Interviewer: A tryptophan stands out at this site, on a strand beside a helix rich in aromatic residues. It belongs to a methyltransferase small domain-containing protein from Candidatus Komeilibacteria.

The target sequence is: MSLNAAQKKQMALQRRLHRHKRYSVDIELAPGYTLNGLIVGPGILRPEVTTSLYLARYLFFRNGLYLNKRALDLGSGCGIQGIVLGLYGAKDIVFSDITRESIRNTTENVKRFRLSNNAKIIRSDLFQNIRQKFDRIVFNHPFFPDVPKAGDIFEIATLAPGELIQRFLKNAKTHLYPDGVIVMPYFHLGGPINDPAKQAPKHGYSVRENWRLKIHSGSQQGLVSIYELRLQ

The starting minibinder, 80 residues long, is: MYTLVIELIRKSDSDGGIFSEDDINELFQLFMEFLELRKEFKEKKREGSDPKVLEKLLKKIEKVAKKIGKKVKKLLKKSK

In silico complex, binder last:
């Protein structure tokens, strides 16, 4: 039911890091390509750390995946993923998150990066308030298998019982155009419950692991994957 | 050099592939390793770390940069 010891240790580290106030950060997507002045609201998931950063870099490198496509950044947080999509070729972007704090932060950054004309920002629990279909859905989902405390922005961003990914995978089917692709990262310390490679086939998706990296977080070694999911 | 490599990867991805998926993933892996080593170097330098630690990191960065260059040369030969 609850987290194992290694997961608890990682969550304690992450909670300390997320007691931050509002700040600005520069994100190096590649040599010579920096996302400057991204605002991160109080307690919002930091985009400069391992999984969020690697997903943003992946989307930058693979911009052919979404060139002239309609995209969703689900669980947008500060908006980094959808901002990369919009800057590097997506036709339209919907940003969505369940928390007002994330919506406020995303809204600020969408304006700062001059994406307001291509962007819609919708507060939603997964697809509940979203009617559109998409060519590409990006979801940096909560990895660690526990129930988040209501009103806790950090826990909502990092913890999910297995029902969240099941609801996502089921409901995403009616929000994808033919040939639609879902992009999901995974930090494997989270275990099997929220692992897209374990869960997506149960819903009829094929899964391709396009990238896998061993990372170091303090004294811990971790594994990060980026998956592409397609309906069969 | 890196700007050209990045643009070749992105063009290959959008044009239906001068490079295979495995080749693109290998280049992406090398670039991520390169960027992480540069980040570590900047952090250690800001902290005032031992010059020998900084020198070791620079050697690792150079080694990865050479791997990127070799891989790109090999792929360009294959693409004719």
């Amino acid at each position: 039911m609850s987290l194992n010891a290694a997961q608890k240790k990682q969550m304690a580290l992450q909670r300390r890091l997320h007691r931050h106030k509002r700040y600005s950060v520069d994100i190096e997507l590649a040599p010579g390509y920096t996302l400057n002045g991204l605002i991160v609201g109080p307690g919002i998931l930091r985009p400069e750390v391992t999984t969020s950063l690697y997903l943003a870099r992946y989307l930058f490198f693979r911009n052919g995946l979404y060139l002239n496509k309609r995209a969703l950044d689900l669980g947008s947080g500060c908006g980094i993923q959808g901002i990369v999509l919009g800057l590097y070729g997506a036709k339209d972007i919907v940003f969505s998150d369940i928390t007002r704090e994330s919506i406020r932060n995303t809204t600020e950054n969408v304006k700062r990066f001059r994406l307001s004309n291509n962007a819609k920002i919708i507060r939603s629990d997964l697809f509940q308030n979203i009617r559109q279909k998409f060519d590409r859905i990006v979801f940096n989902h909560p990895f660690f298998p526990d129930v988040p405390k209501a009103g806790d922005i950090f826990e909502i961003a990092t913890l999910a019982p297995g029902e969240l990914i099941q609801r996502f995978l089921k409901n995403a089917k009616t929000h994808l155009y033919p040939d639609g692709v879902i992009v999901m990262p995974y930090f494997h310390l989270g275990g099997p419950i929220n692992d897209p490679a374990k869960q997506a086939p149960k819903h009829g998706y094929s899964v391709r692991e396009n990238w896998r990296l061993k990372i170091h977080s303090g004294s811990q070694q971790g594994l990060v994957s980026i998956y592409e999911l397609r309906l069969q | 050099m890196y700007t050209l490599v990045i643009e070749l990867i992105r063009k290959s991805d959008s044009d239906g592939g001068i490079f295979s998926e495995d080749d693109i993933n290998e280049l992406f892996q090398l670039f991520m390793e390169f960027l992480e080593l540069r980040k570590e170097f900047k952090e250690k330098k800001r902290e005032g770390s031992d010059p020998k630690v900084l020198e070791k990191l620079l050697k690792k960065i150079e080694k990865v940069a050479k791997k990127i260059g070799k891989k790109v040369k090999k792929l360009l030969k294959k693409s004719k």

How do they meet?

Designer: Every structure and outcome here is predicted, with no binding measurements involved. The binder's first helix lies against the target's Y33, F60 and F61. Its second crosses the target's P31, Y54, R57, F61 and that tryptophan, W211.

Interviewer: What happens with the binder swaps T3Y/I24T?

Designer: T3, in the first helix, rests on target Y33, while I24, in the second, grazes target R62. The design comes out level in the prediction, so the start remains the baseline, our best so far. Tyrosine keeps the Y33 contact and threonine makes no lasting one, suggesting little changes at the interface.

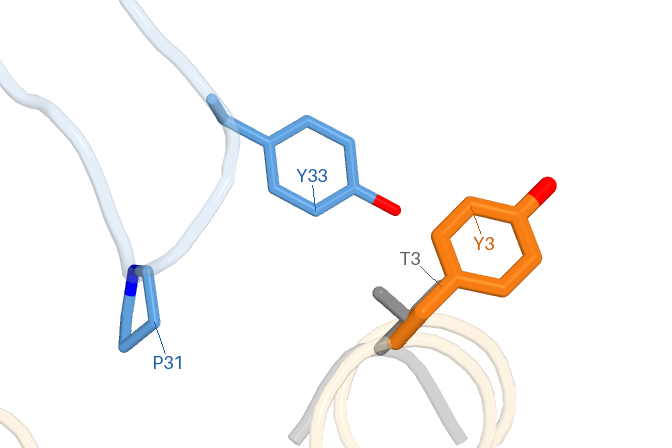
Binder swap T3Y near target P31 and Y33, with the old side chain gray, the new one orange and target residues blue. These views use one predicted model apiece and draw its polar contacts as dashes; a bond that most other predictions lack is treated as absent in the text.

Interviewer: And Q29W/M32A, in the second helix?

Designer: Q29 brushes target W211, R212 and L213, and M32 lies against target R57, F61 and W211. Again the prediction is level, and neither swap stays. Both new residues touch W211, so the added ring may offset the contacts that alanine gives up.

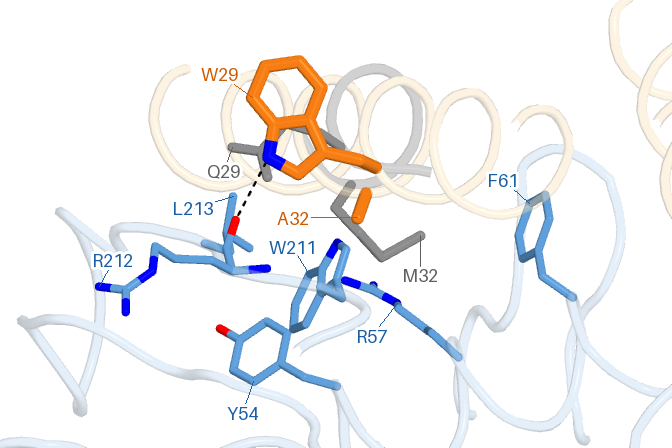
Q29W/M32A with target R57, F61, W211 and L213.

Interviewer: What about F28Y/F34L, on the same helix?

Designer: F28 nestles among target R57, Y58, F61 and W211, while F34 touches target P31. This design ties with the baseline and is set aside. Tyrosine retains only F61 and W211, and leucine loses P31. Gains elsewhere, including a salt bridge from binder D22 to target R208, may compensate.

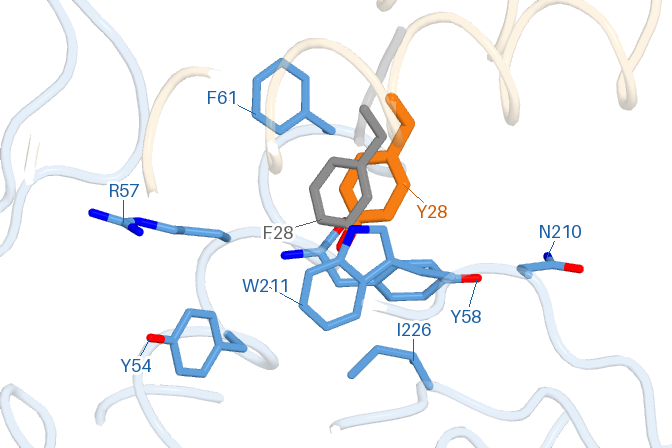
F28Y among target R57, Y58, F61 and W211.

Interviewer: How does E21H/L35E fare?

Designer: In the second helix, E21 forms salt bridges with target R62 and R208, and L35 sits against target E28, P31 and R57. The pair comes out behind in the prediction and is dropped. Histidine touches R208 without either bridge, and the new glutamate lies near the target's negative E28. Lost attraction and added repulsion could both contribute.

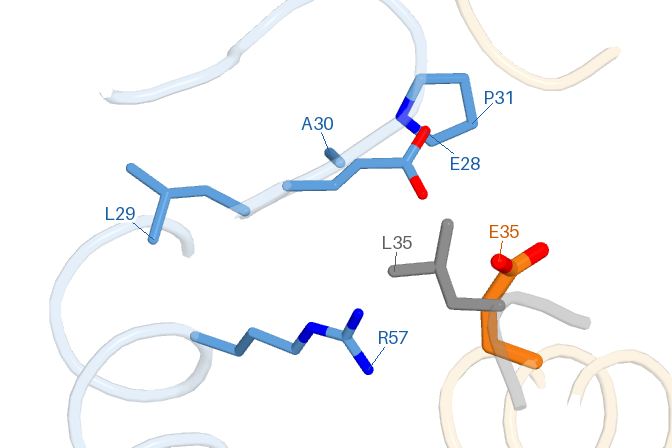
L35E beside target E28, P31 and R57.

Interviewer: And Q29W/L35E?

Designer: Q29 starts with its light touch around target W211, and L35 with its seat by target P31. The prediction puts this design behind, leaving the baseline unchanged. Tryptophan reaches target W211, L213 and I226, but glutamate finds no stable partner. Since both designs carrying L35E fall behind, losing that nonpolar contact is the likely cost.

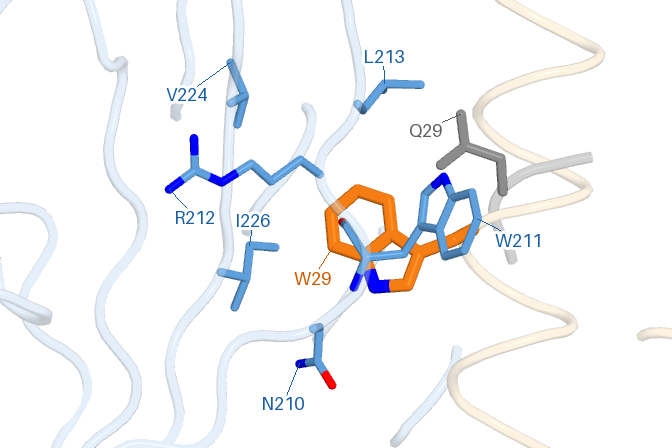
Q29W near target W211, L213 and I226.

Interviewer: What does D13E/F28N do?

Designer: D13, in the first helix, makes a salt bridge with target R62, and F28 occupies the target's aromatic patch around F61 and W211. This design comes out ahead in the prediction and becomes the baseline. The longer glutamate hydrogen-bonds to the backbone of target G64, while asparagine touches only F61. Extra reach may help, or a smaller polar residue may suit position 28, but the two effects cannot be separated.

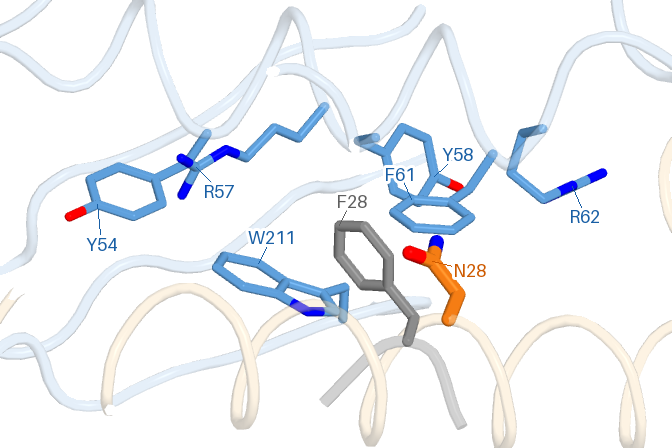
F28N with target R57, Y58, F61 and W211.

Interviewer: What of E7M/E43K?

Designer: E7, in the first helix, hydrogen-bonds to target Y33, and E43, in the second, to the backbone of target G218. The design falls behind in the prediction and is discarded. Both replacements merely skim those partners, so the missing hydrogen bonds are a plausible cause.

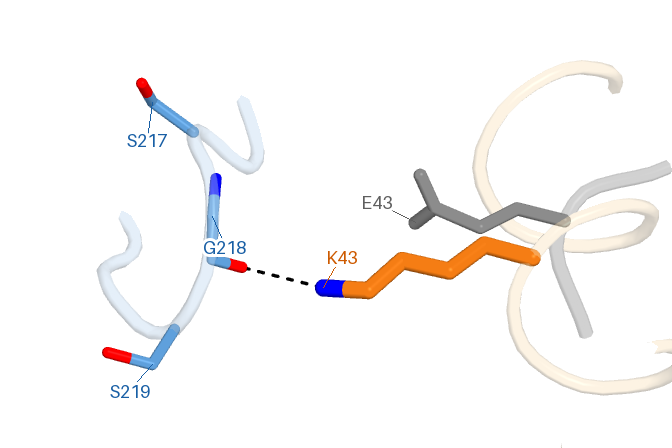
E43K near target S217, G218 and S219.

Interviewer: How about M32V/E36D?

Designer: In this baseline, M32 touches target R57, Y58 and W211. A helical turn along, E36 hydrogen-bonds to target Y54, H216 and S217 and lies against L213 and I215. The pair comes out ahead in the prediction, and both swaps carry forward. Valine fits against target Y54, R57, W211 and L213, while aspartate keeps the Y54 bond and adds a salt bridge with R57. Together, the shorter side chains may seat the helix more snugly.

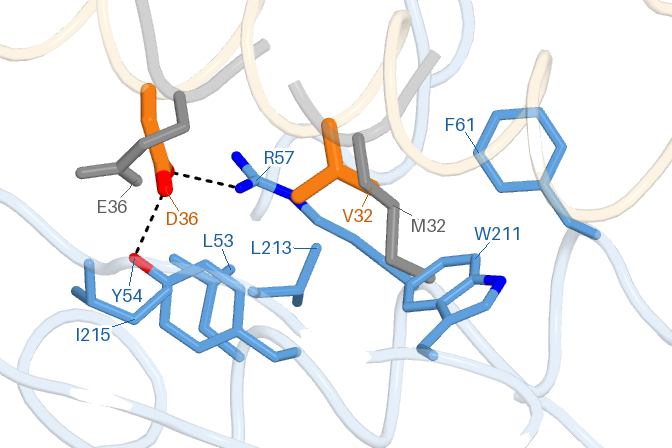
M32V/E36D with target Y54, R57, W211 and L213.

Interviewer: And D36I alone?

Designer: D36 has that hydrogen bond to target Y54 and the bridge to R57. The prediction is level, so aspartate stays. Isoleucine leans on target Y54 and I215, which suggests nonpolar contact can stand in for the polar links.

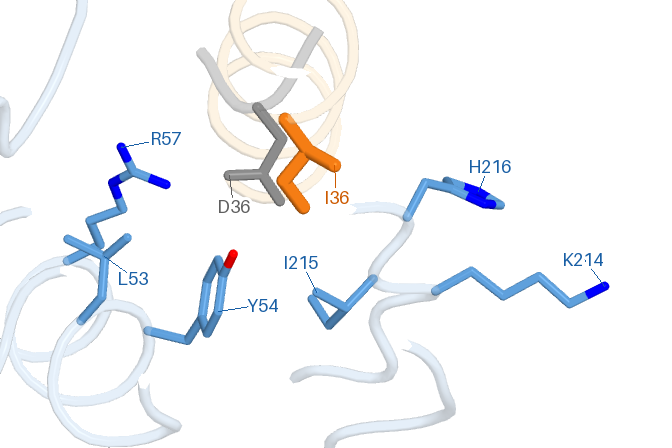
D36I beside target Y54, R57 and I215.

Interviewer: What comes of I6V/N25F?

Designer: I6, in the first helix, contacts target P31, Y33, F60 and F61, and N25, in the second, meets target N210. The design draws even with the baseline and is not kept. The smaller valine holds only F60 and F61, while phenylalanine spans target N210 and R212, so a loss and a gain may cancel.

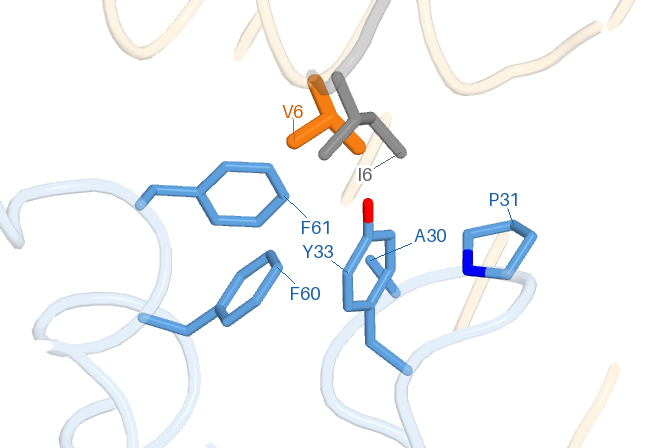
I6V among target P31, Y33, F60 and F61.

Interviewer: And E13Q/D36M?

Designer: E13 now forms a salt bridge with target R62, as D36 does with target R57. This one comes out behind in the prediction, so both acids remain. Glutamine hydrogen-bonds to the backbone of target F61, and methionine touches target I215 but not Y54. Both bridges vanish. Because isoleucine is tolerated at 36, I suspect the lost charge at 13 or methionine's fit.

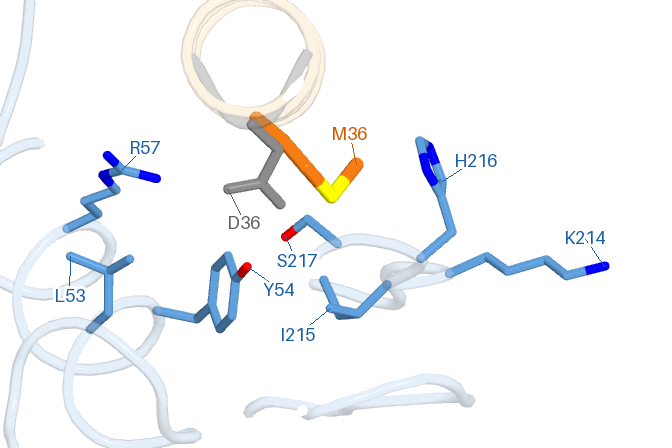
D36M near target Y54, R57 and I215.

Interviewer: What does N28Q do by itself?

Designer: N28 rests against target F61 and W211 in this baseline. The swap moves the design ahead in the prediction and is kept. Glutamine preserves both contacts and adds a hydrogen bond to W211, probably because its extra carbon brings the amide within reach. Binder R10 and N25 also gain hydrogen bonds.

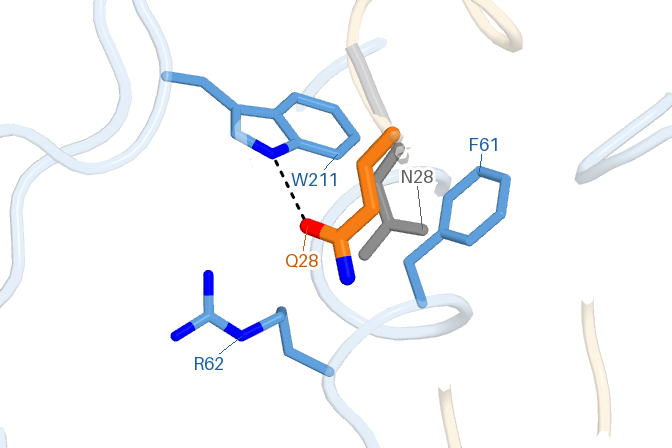
N28Q with target F61, R62 and W211.

Interviewer: How does I6V/S14K fare?

Designer: I6 sits among target P31, Y33, F60 and F61, while S14, further along the first helix, hardly reaches target L67. In the prediction the pair lands behind, and the baseline stands. Valine trades P31 for target A30, lysine lies against L67, and binder V32 loses target R57. These contacts do not clearly explain the result.

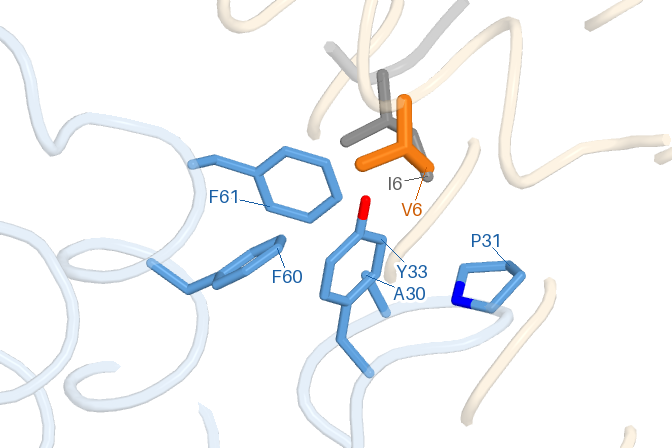
I6V near target A30, P31, Y33, F60 and F61.

Interviewer: What about N25L/F34L?

Designer: N25 hydrogen-bonds to target R62 and the N210 backbone and touches W211, while F34 rests on target P31. The design comes out ahead in the prediction and becomes the baseline. Binder L25 lies against N210, L34 only grazes P31, and binder R38 loses its salt bridge with target E28. These are mostly losses, so the contacts leave the gain unexplained. Leucine favors helices more than asparagine does, which might contribute.

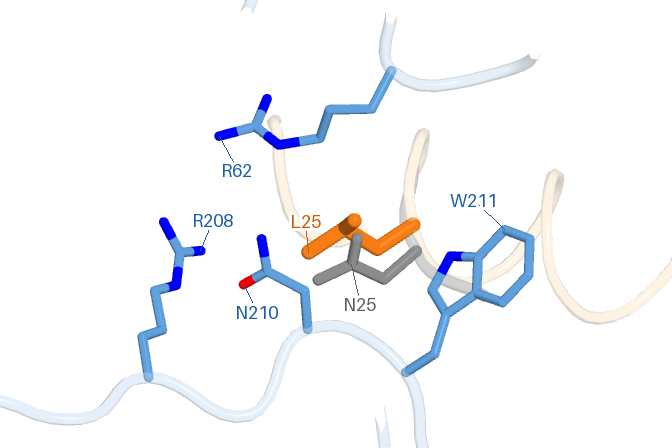
N25L beside target R62, N210 and W211.

Interviewer: And K39Q/E40L, further along the second helix?

Designer: K39 hydrogen-bonds to the backbone of target E48, and E40 has no consistent partner. The prediction shows a tie, so neither swap is adopted. Both new residues meet target S217, and leucine also reaches H216. Binder D36 loses target Y54 and R57, however, perhaps trading one foothold for another.

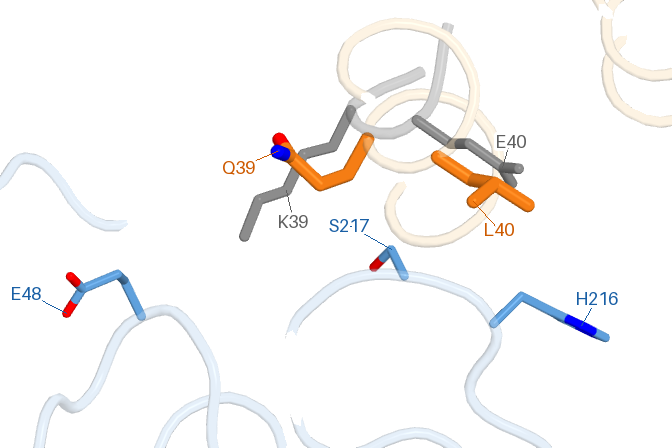
K39Q/E40L with target E48, H216 and S217.

Interviewer: What happens with L57V/I61T?

Designer: Both residues lie in the binder's third helix, without lasting target contact. The design comes out level in the prediction, and the baseline holds. The replacements also stay clear of the target, which probably explains it.

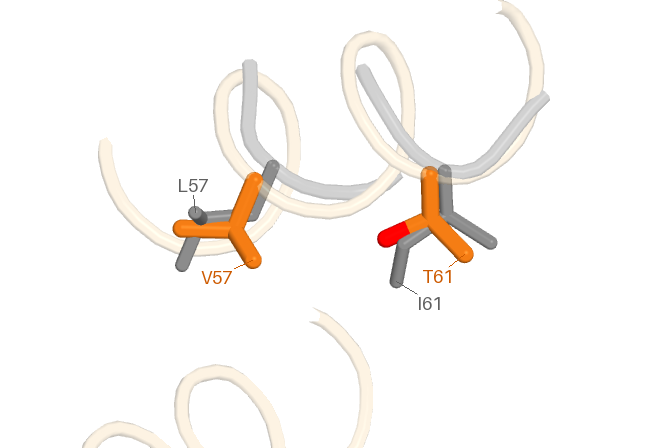
L57V/I61T, with no target residue close enough to be drawn.

Interviewer: Which design is best overall?

Designer: The one carrying D13E/N25L/F28Q/M32V/F34L/E36D, with position 28 passing through asparagine. It comes out far ahead of the start in the prediction, and its interface is modelled with confidence.

Its sequence is: MYTLVIELIRKSESDGGIFSEDDILELQQLFVELLDLRKEFKEKKREGSDPKVLEKLLKKIEKVAKKIGKKVKKLLKKSK

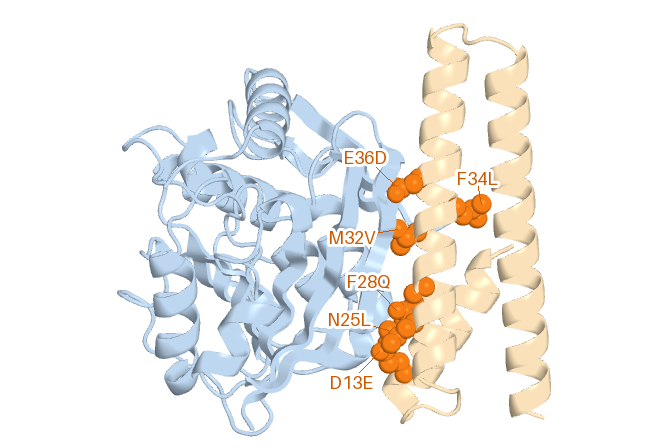
The whole final complex, with the target pale blue, the binder pale orange and side chains that differ from the start as orange spheres.

Interviewer: So what does this target want from a binder?

Designer: The predictions favor two helices that cover its aromatic patch, with polar links around the edges. On the first, binder I6 and I9 supply nonpolar contact around target F61. Binder E7 hydrogen-bonds to target Y33, binder R10 to target F60 and N63, and a glutamate at 13 pairs with target R62.

On the second, they favor acids at 21 and 22 facing target R208, glutamine at 28 bonding to target W211, compact valine at 32, and leucine at 35 against target P31. Position 36 takes aspartate or isoleucine, both of which touch target Y54. Leucines at 25 and 34 are favored as a pair. Only glutamine at 28 shows a predicted gain on its own.

The predictions argue most consistently against an acid at 35, beside target E28. More tentatively, since those swaps come in pairs, they disfavor stripping the binder's acids at 7, 13 or 21, or combining valine at 6 with lysine at 14. Larger aromatic residues at 3, 25 or 29 bring no predicted advantage in the combinations tried.